# Shaping a nanobody against a copper chaperone

The starting design is a nanobody that sits across the strands and neighbouring loops of its target, a copper chaperone from Desulfurella. Every structure and binding effect described here is predicted by computation, not measured.

Target sequence: MRVYVSGMSCQHCKIAVEKAFLAIEGVESVNVNLEDAYADVILKSKVEDKKFSDALVDTAYEVVKIEK

Starting design: QVQLVESGGGVVQPGRSLRLSCAASGFTGRLYDVGWYRQAPGKQRELVARISLVRDTINYADSVKGRFTISRDNSKNTMYLQMNSLKPEDTAVYYCAALIEALTGRIRYHWGQGTQVTVSS

A model of the two together, with the target as the first chain:
Amino acid sequence: MRVYVSGMSCQHCKIAVEKAFLAIEGVESVNVNLEDAYADVILKSKVEDKKFSDALVDTAYEVVKIEK
Amino acid sequence: QVQLVESGGGVVQPGRSLRLSCAASGFTGRLYDVGWYRQAPGKQRELVARISLVRDTINYADSVKGRFTISRDNSKNTMYLQMNSLKPEDTAVYYCAALIEALTGRIRYHWGQGTQVTVSS
Repeated sequence: MRVYVSGMSCQHCKIAVEKAFLAIEGVESVNVNLEDAYADVILKSKVEDKKFSDALVDTAYEVVKIEK
Repeated sequence: QVQLVESGGGVVQPGRSLRLSCAASGFTGRLYDVGWYRQAPGKQRELVARISLVRDTINYADSVKGRFTISRDNSKNTMYLQMNSLKPEDTAVYYCAALIEALTGRIRYHWGQGTQVTVSS
């Protein structure tokens, strides 16, 4: 699945988003593309879309679209 | 073709103000957010301020809260950054950026070429 995230501008931002999504139960891997503003997420079990938005609460980052 | 053009940069003394403008042209599609970013020599680019058009929220970097204000004039396709109480640490190239979904469905950031802000005595 591909999760589009606003506010990512640098390598530290990429790492922060990757860590936040990897902490979600059922997430196997996360690869962030800074230039195209998305994270490619591989799941090992079903994860509700809301979990990704919740992982970025109180940050400058925001989930703007999810494509499956 | 989307183009973003920054203006308003310059050299100023500490404690003074500048107002940056970002004019957008050639826009088609859906706009998700707009913002200002900056990069100082030898440092990575950082977020300064952004407006989410999805949630109608504004976010600022902690280092600029209370000093900088982002705003947008929809009728003119222009975004502004009011920078007050400038410090030498604010010296950087400032970029405007927009996250846009093109009519083709491609989503990506579009960046301006940058405007230099230098704060020194």

Numbering runs sequentially along each chain, not by an antibody scheme. In the binder's CDR1, Y32 rests on target V64 and D33 hydrogen-bonds to target S6. CDR2 gathers R50, S52 and R55 around the target's acidic E62. CDR3 lies over target Y4, S6 and A37 and forms salt bridges with target D36 and K65, while the framework meets target S9 to Q11.

## CDR3 and CDR2 across the target's strands

Q: What happens when I107R puts a charge into the binder's CDR3?

A: The substitution is predicted to be damaging. Isoleucine lies against the ring of target Y4, whereas the arginine variant cannot be placed reliably. A long, charged side chain may be a poor substitute for a compact hydrophobic one here. The starting design remains the parent sequence, the best design so far, on which each trial builds.

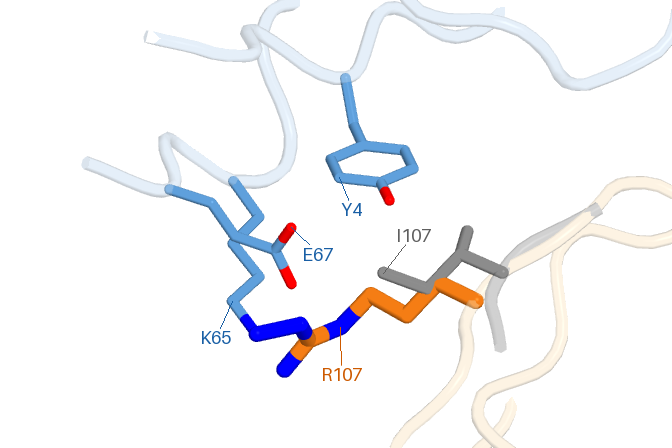
I107R beside target Y4, K65 and E67, with the old side chain in gray, the new one in orange and target residues in blue. The close-ups each come from a single predicted structure, whose polar contacts are dashed; the text follows the consensus of the predictions, so the two can differ.

Q: How does S52N, an amide for a hydroxyl in CDR2, fare?

A: It is predicted to be tolerated, with no clear gain, and is not kept. Both side chains hydrogen-bond to target E62, and asparagine also packs against it. Contacts appear elsewhere too, including a hydrogen bond from binder T57 to the same glutamate, yet more contacts do not necessarily make a better design.

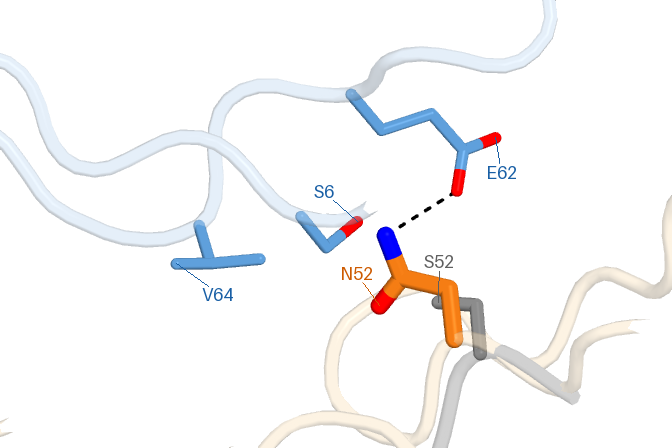
S52N with target S6, E62 and V64.

Q: What follows from making R50T in CDR2 together with R106K and Y109N in CDR3?

A: This trio is predicted to be damaging and is dropped. In the parent sequence, R50 bonds with target S6, A60 and E62, R106 pairs with target D36, and Y109 touches target A37 while hydrogen-bonding to the backbone of target G7. The variant's position is uncertain, and no single substitution can be blamed.

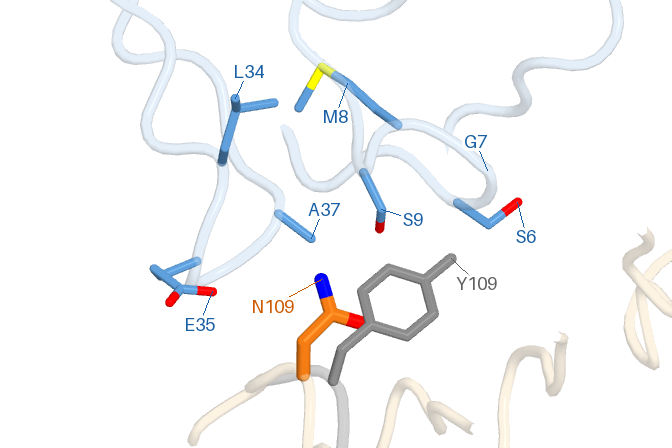
Y109N near target G7, M8, E35 and A37.

Q: What if R55G strips a side chain from CDR2?

A: The removal is predicted to be tolerated, and the parent sequence stands. Arginine packs against target E62 and forms a salt bridge with it; glycine instead hydrogen-bonds to that residue through its own backbone. The bridge may be dispensable because binder R50 already offers the glutamate a positive partner.

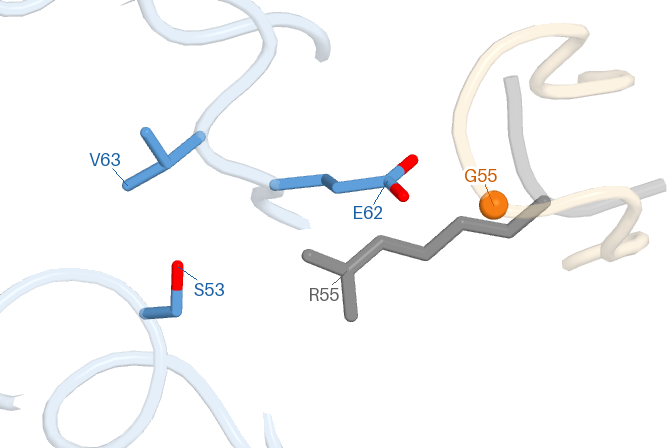
R55G with target S53, E62 and V63.

## Along CDR3 and over to CDR1

Q: Does L103S, which makes a CDR3 position small and polar, change anything?

A: Very little: serine is predicted to be tolerated and is not adopted. Neither residue keeps a lasting contact with the target, which probably explains the indifference. A backbone hydrogen bond gained between binder R45 and target S9 brings no evident benefit.

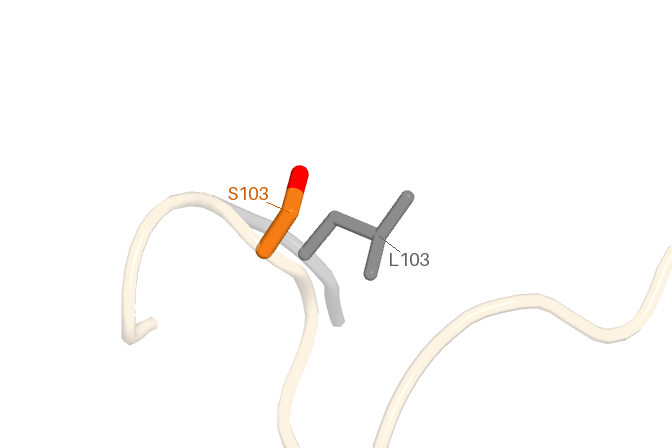
L103S, with no target residue near enough to be drawn.

Q: And Y109W, which enlarges an aromatic ring in CDR3?

A: Tryptophan is predicted to be advantageous, and it enters the parent sequence. Tyrosine contacts target A37 and the backbone of G7. Tryptophan instead lies against target M8 and hydrogen-bonds to its backbone, while its own main chain bonds to that of target E35. The indole plausibly suits these loops by combining a broad surface with a hydrogen-bond donor.

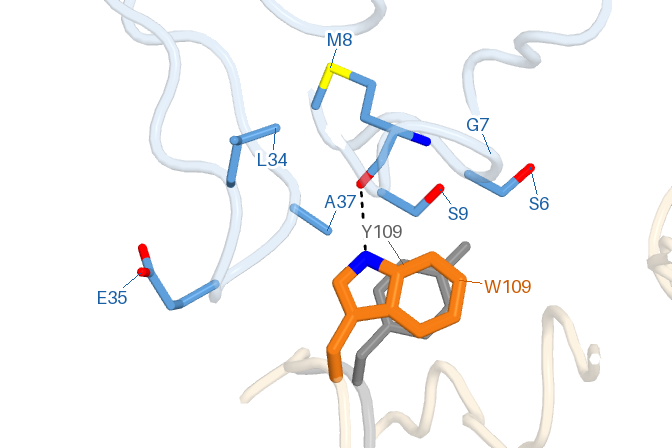
Y109W among target G7, M8, E35 and A37.

Q: In CDR1, what comes of Y32M, a flexible chain in place of a ring?

A: In this parent sequence it is predicted to be severely damaging, so tyrosine stays. The ring rests on target V64, and with methionine no dependable arrangement emerges. The interface as it now sits may rely on that packing, though there are no new contacts from which to judge.

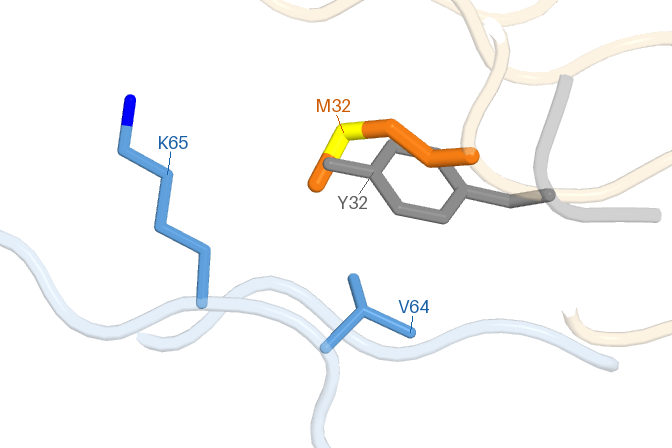
Y32M beside target V64 and K65.

Q: How does the design respond to L99G in CDR3?

A: Glycine is predicted to be highly damaging and is rejected. Leucine covers target S6 and A37, and without it the binder's placement becomes unclear. Losing the side chain could both leave a gap and loosen the loop.

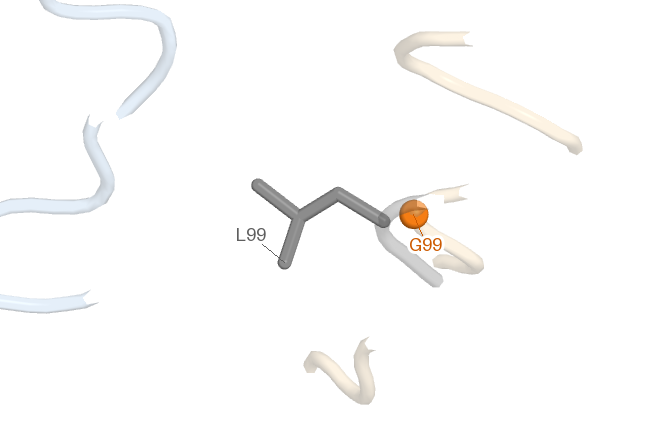
L99G, with the old binder laid onto the new pose and no target residue close enough to draw.

## Around target E62, A60 and Y4

Q: What do S52N and N59F in CDR2 do when combined with W109R in CDR3?

A: Together they are predicted to be advantageous, and all three are carried forward. Binder N52 retains serine's hydrogen bond to target E62 and adds packing against target E62 and V64. Binder F59 reaches target A60, where asparagine has no steady partner. Binder R109 gives up tryptophan's packing on target M8 and its bond to E35, but hydrogen-bonds to the backbones of target M8 and L34 and lies along D36 and A37.

Arginine's several donors may suit those exposed loop backbones. Still, the credit belongs to the set, and S52N alone makes little difference in the starting design.

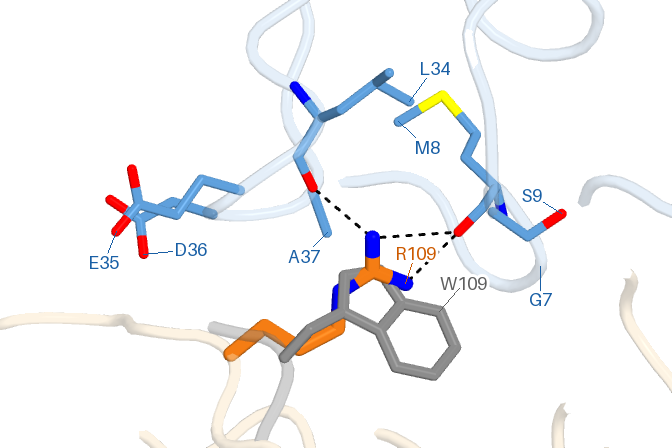
W109R with target M8, L34, D36 and A37.

Q: Suppose R55Y and F59W in CDR2 accompany I107V in CDR3. What then?

A: The combination is predicted to be strongly damaging, and none of it is kept. Beforehand, binder R55 pairs with target E62 and hydrogen-bonds to target S53, F59 touches target A60, and I107 meets target Y4 and K65. Afterwards, no contacts can be trusted. The lost charge, the larger ring or the shorter hydrophobic chain could each contribute.

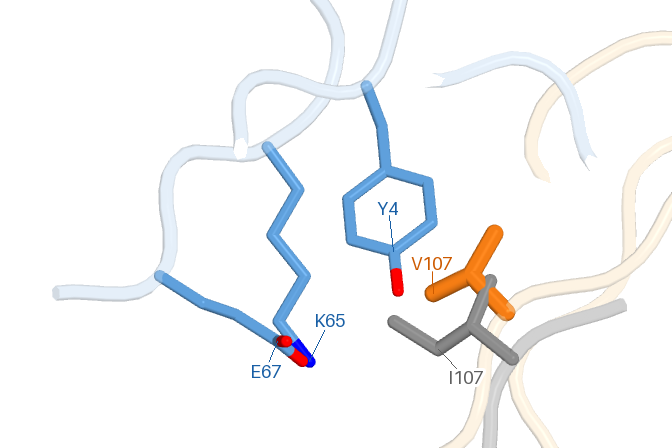
I107V near target Y4, K65 and E67.

Q: What is the effect of R50N alone in CDR2?

A: It is predicted to be very damaging, leaving the parent sequence as it is. Arginine ties together three target residues, through hydrogen bonds to S6 and the backbone of A60 and a salt bridge to E62. The asparagine variant finds no convincing fit, presumably because a short, neutral amide cannot span those partners.

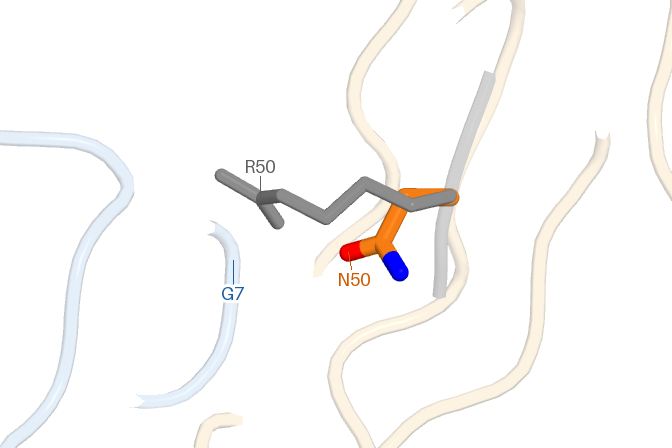
R50N near target G7, with the old binder laid onto the new pose.

Q: Where does I107Y, an aromatic ring in CDR3, lead?

A: Tyrosine is predicted to be severely damaging and is set aside. Isoleucine fits against target Y4 and K65, but the variant's geometry is unresolved. A neighbouring ring does not guarantee stacking, and tyrosine may simply be the wrong shape for this space.

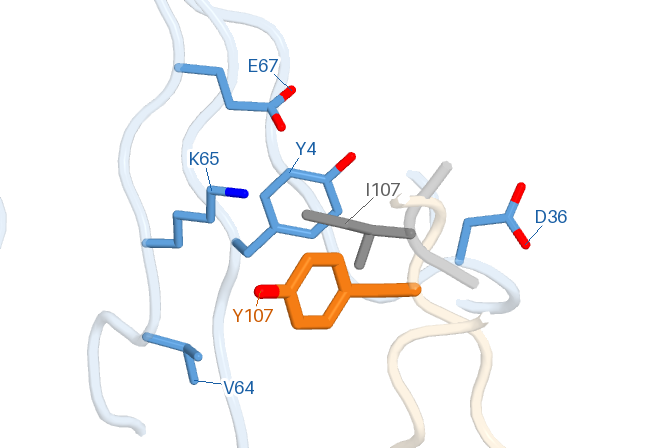
I107Y with target Y4, D36, V64 and K65.

## CDR1 and CDR2 beside target V64

Q: What does Y32M do in CDR1 now that the parent sequence carries N52, F59 and R109?

A: Here it is predicted to be strongly advantageous, and it joins the parent sequence. Tyrosine in this background packs against target K65 and hydrogen-bonds to it; methionine lies against both target V64 and K65. Binder V54 gains contact with target V64, and binder Y37 with target G7. The improvement comes even though binder I107 loses touch with target K65 and binder R30 brings a like charge near that lysine.

The same substitution thus has opposite outcomes in two backgrounds. Tyrosine's own contacts differ between them, suggesting that the intervening substitutions shift the interface toward a fit that a flexible side chain can exploit.

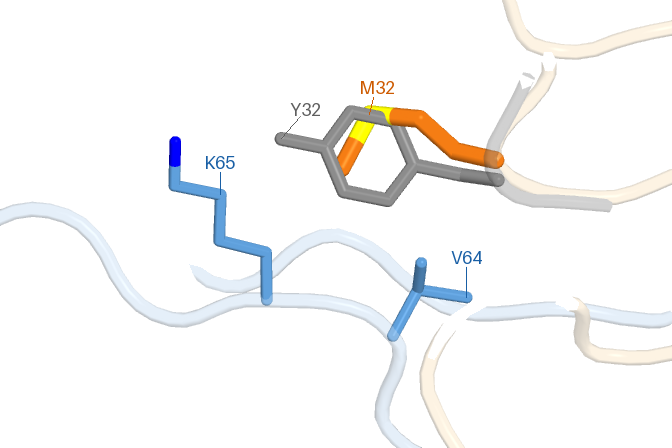
Y32M with target V64 and K65.

Q: How does N52V, which makes this CDR2 position nonpolar, turn out?

A: Valine is predicted to be damaging, so asparagine remains. Packing against target E62 and V64 survives, but the hydrogen bonds to target E62 and the backbone of V63 disappear. Binder V54 and T57 also lose packing contacts. Since serine and asparagine both serve here, hydrogen bonding appears to be what matters.

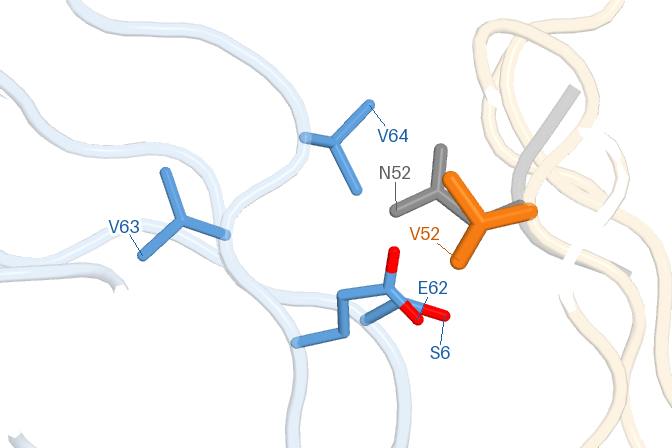
N52V beside target E62, V63 and V64.

## The strand surface at target S6 and Y4

Q: What results when R50E reverses a charge in CDR2?

A: The reversal is predicted to be highly damaging and is discarded. Arginine's links to target S6, A60 and E62 give way to a model too uncertain to read. Glutamate would probably repel target E62, although the outcome with neutral asparagine suggests that losing arginine's network is costly enough.

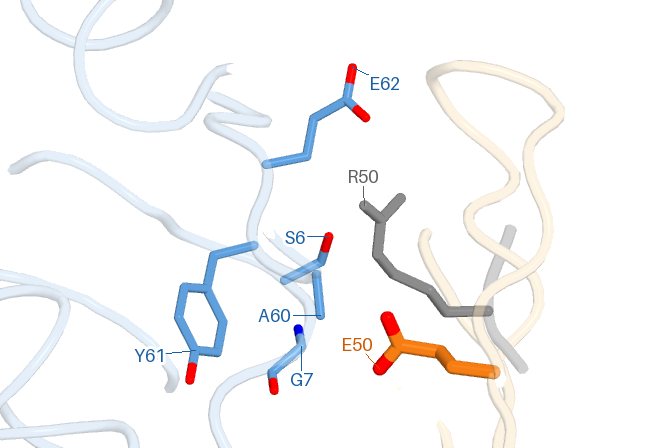
R50E with target S6, A60 and E62.

Q: And what of I107W, which places an indole in CDR3?

A: This substitution is predicted to be very damaging, and isoleucine is retained. Isoleucine sits against target Y4, while the tryptophan variant lacks a credible placement. Taken with arginine and tyrosine, this points to limited room. The smaller valine appears only alongside other substitutions, so its own effect is unknown.

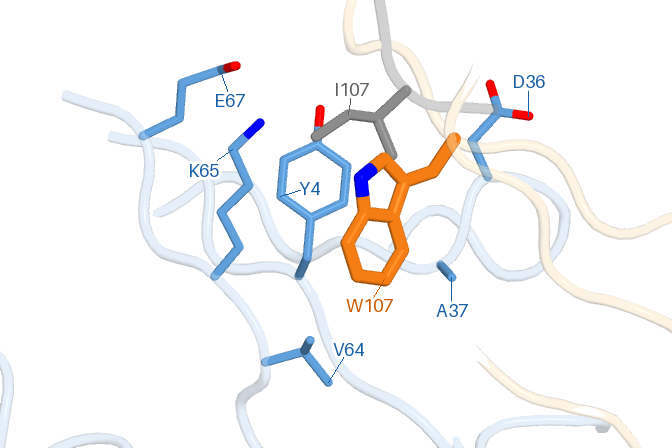
I107W near target Y4, D36, K65 and E67.

## What this target asks of a binder

The best design overall carries Y32M, S52N, N59F and Y109R relative to the start. Together these are predicted to be strongly advantageous, and the interface is modelled with confidence.

Final design: QVQLVESGGGVVQPGRSLRLSCAASGFTGRLMDVGWYRQAPGKQRELVARINLVRDTIFYADSVKGRFTISRDNSKNTMYLQMNSLKPEDTAVYYCAALIEALTGRIRRHWGQGTQVTVSS

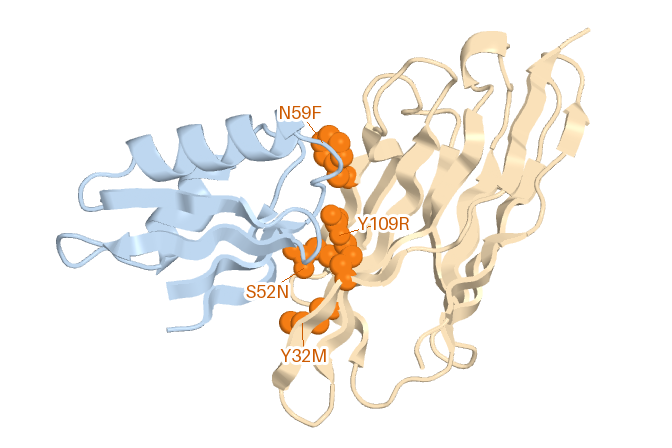
The whole final complex, with the target in pale blue, the binder in pale orange and the side chains that differ from the start as orange spheres.

The predictions favor a polar network around target E62, with arginine at binder position 50 reaching across to target S6 and A60, and a small hydrogen-bonding residue at 52. In CDR3 they favor aliphatic packing from L99 and I107, both against target Y4 in the final model. At binder position 109 they favor a large donor that reaches the backbone of target M8: tryptophan, or arginine in the company of N52 and F59. Binder position 32 packs beside target V64 and K65, with methionine preferred to tyrosine only in the background containing N52, F59 and R109.

Binder positions 55 and 103 appear more forgiving, at least in the starting design. The predictions argue against shortening R50 or reversing its charge, making position 52 nonpolar, removing the side chain at 99, and putting bulky or charged residues at 107.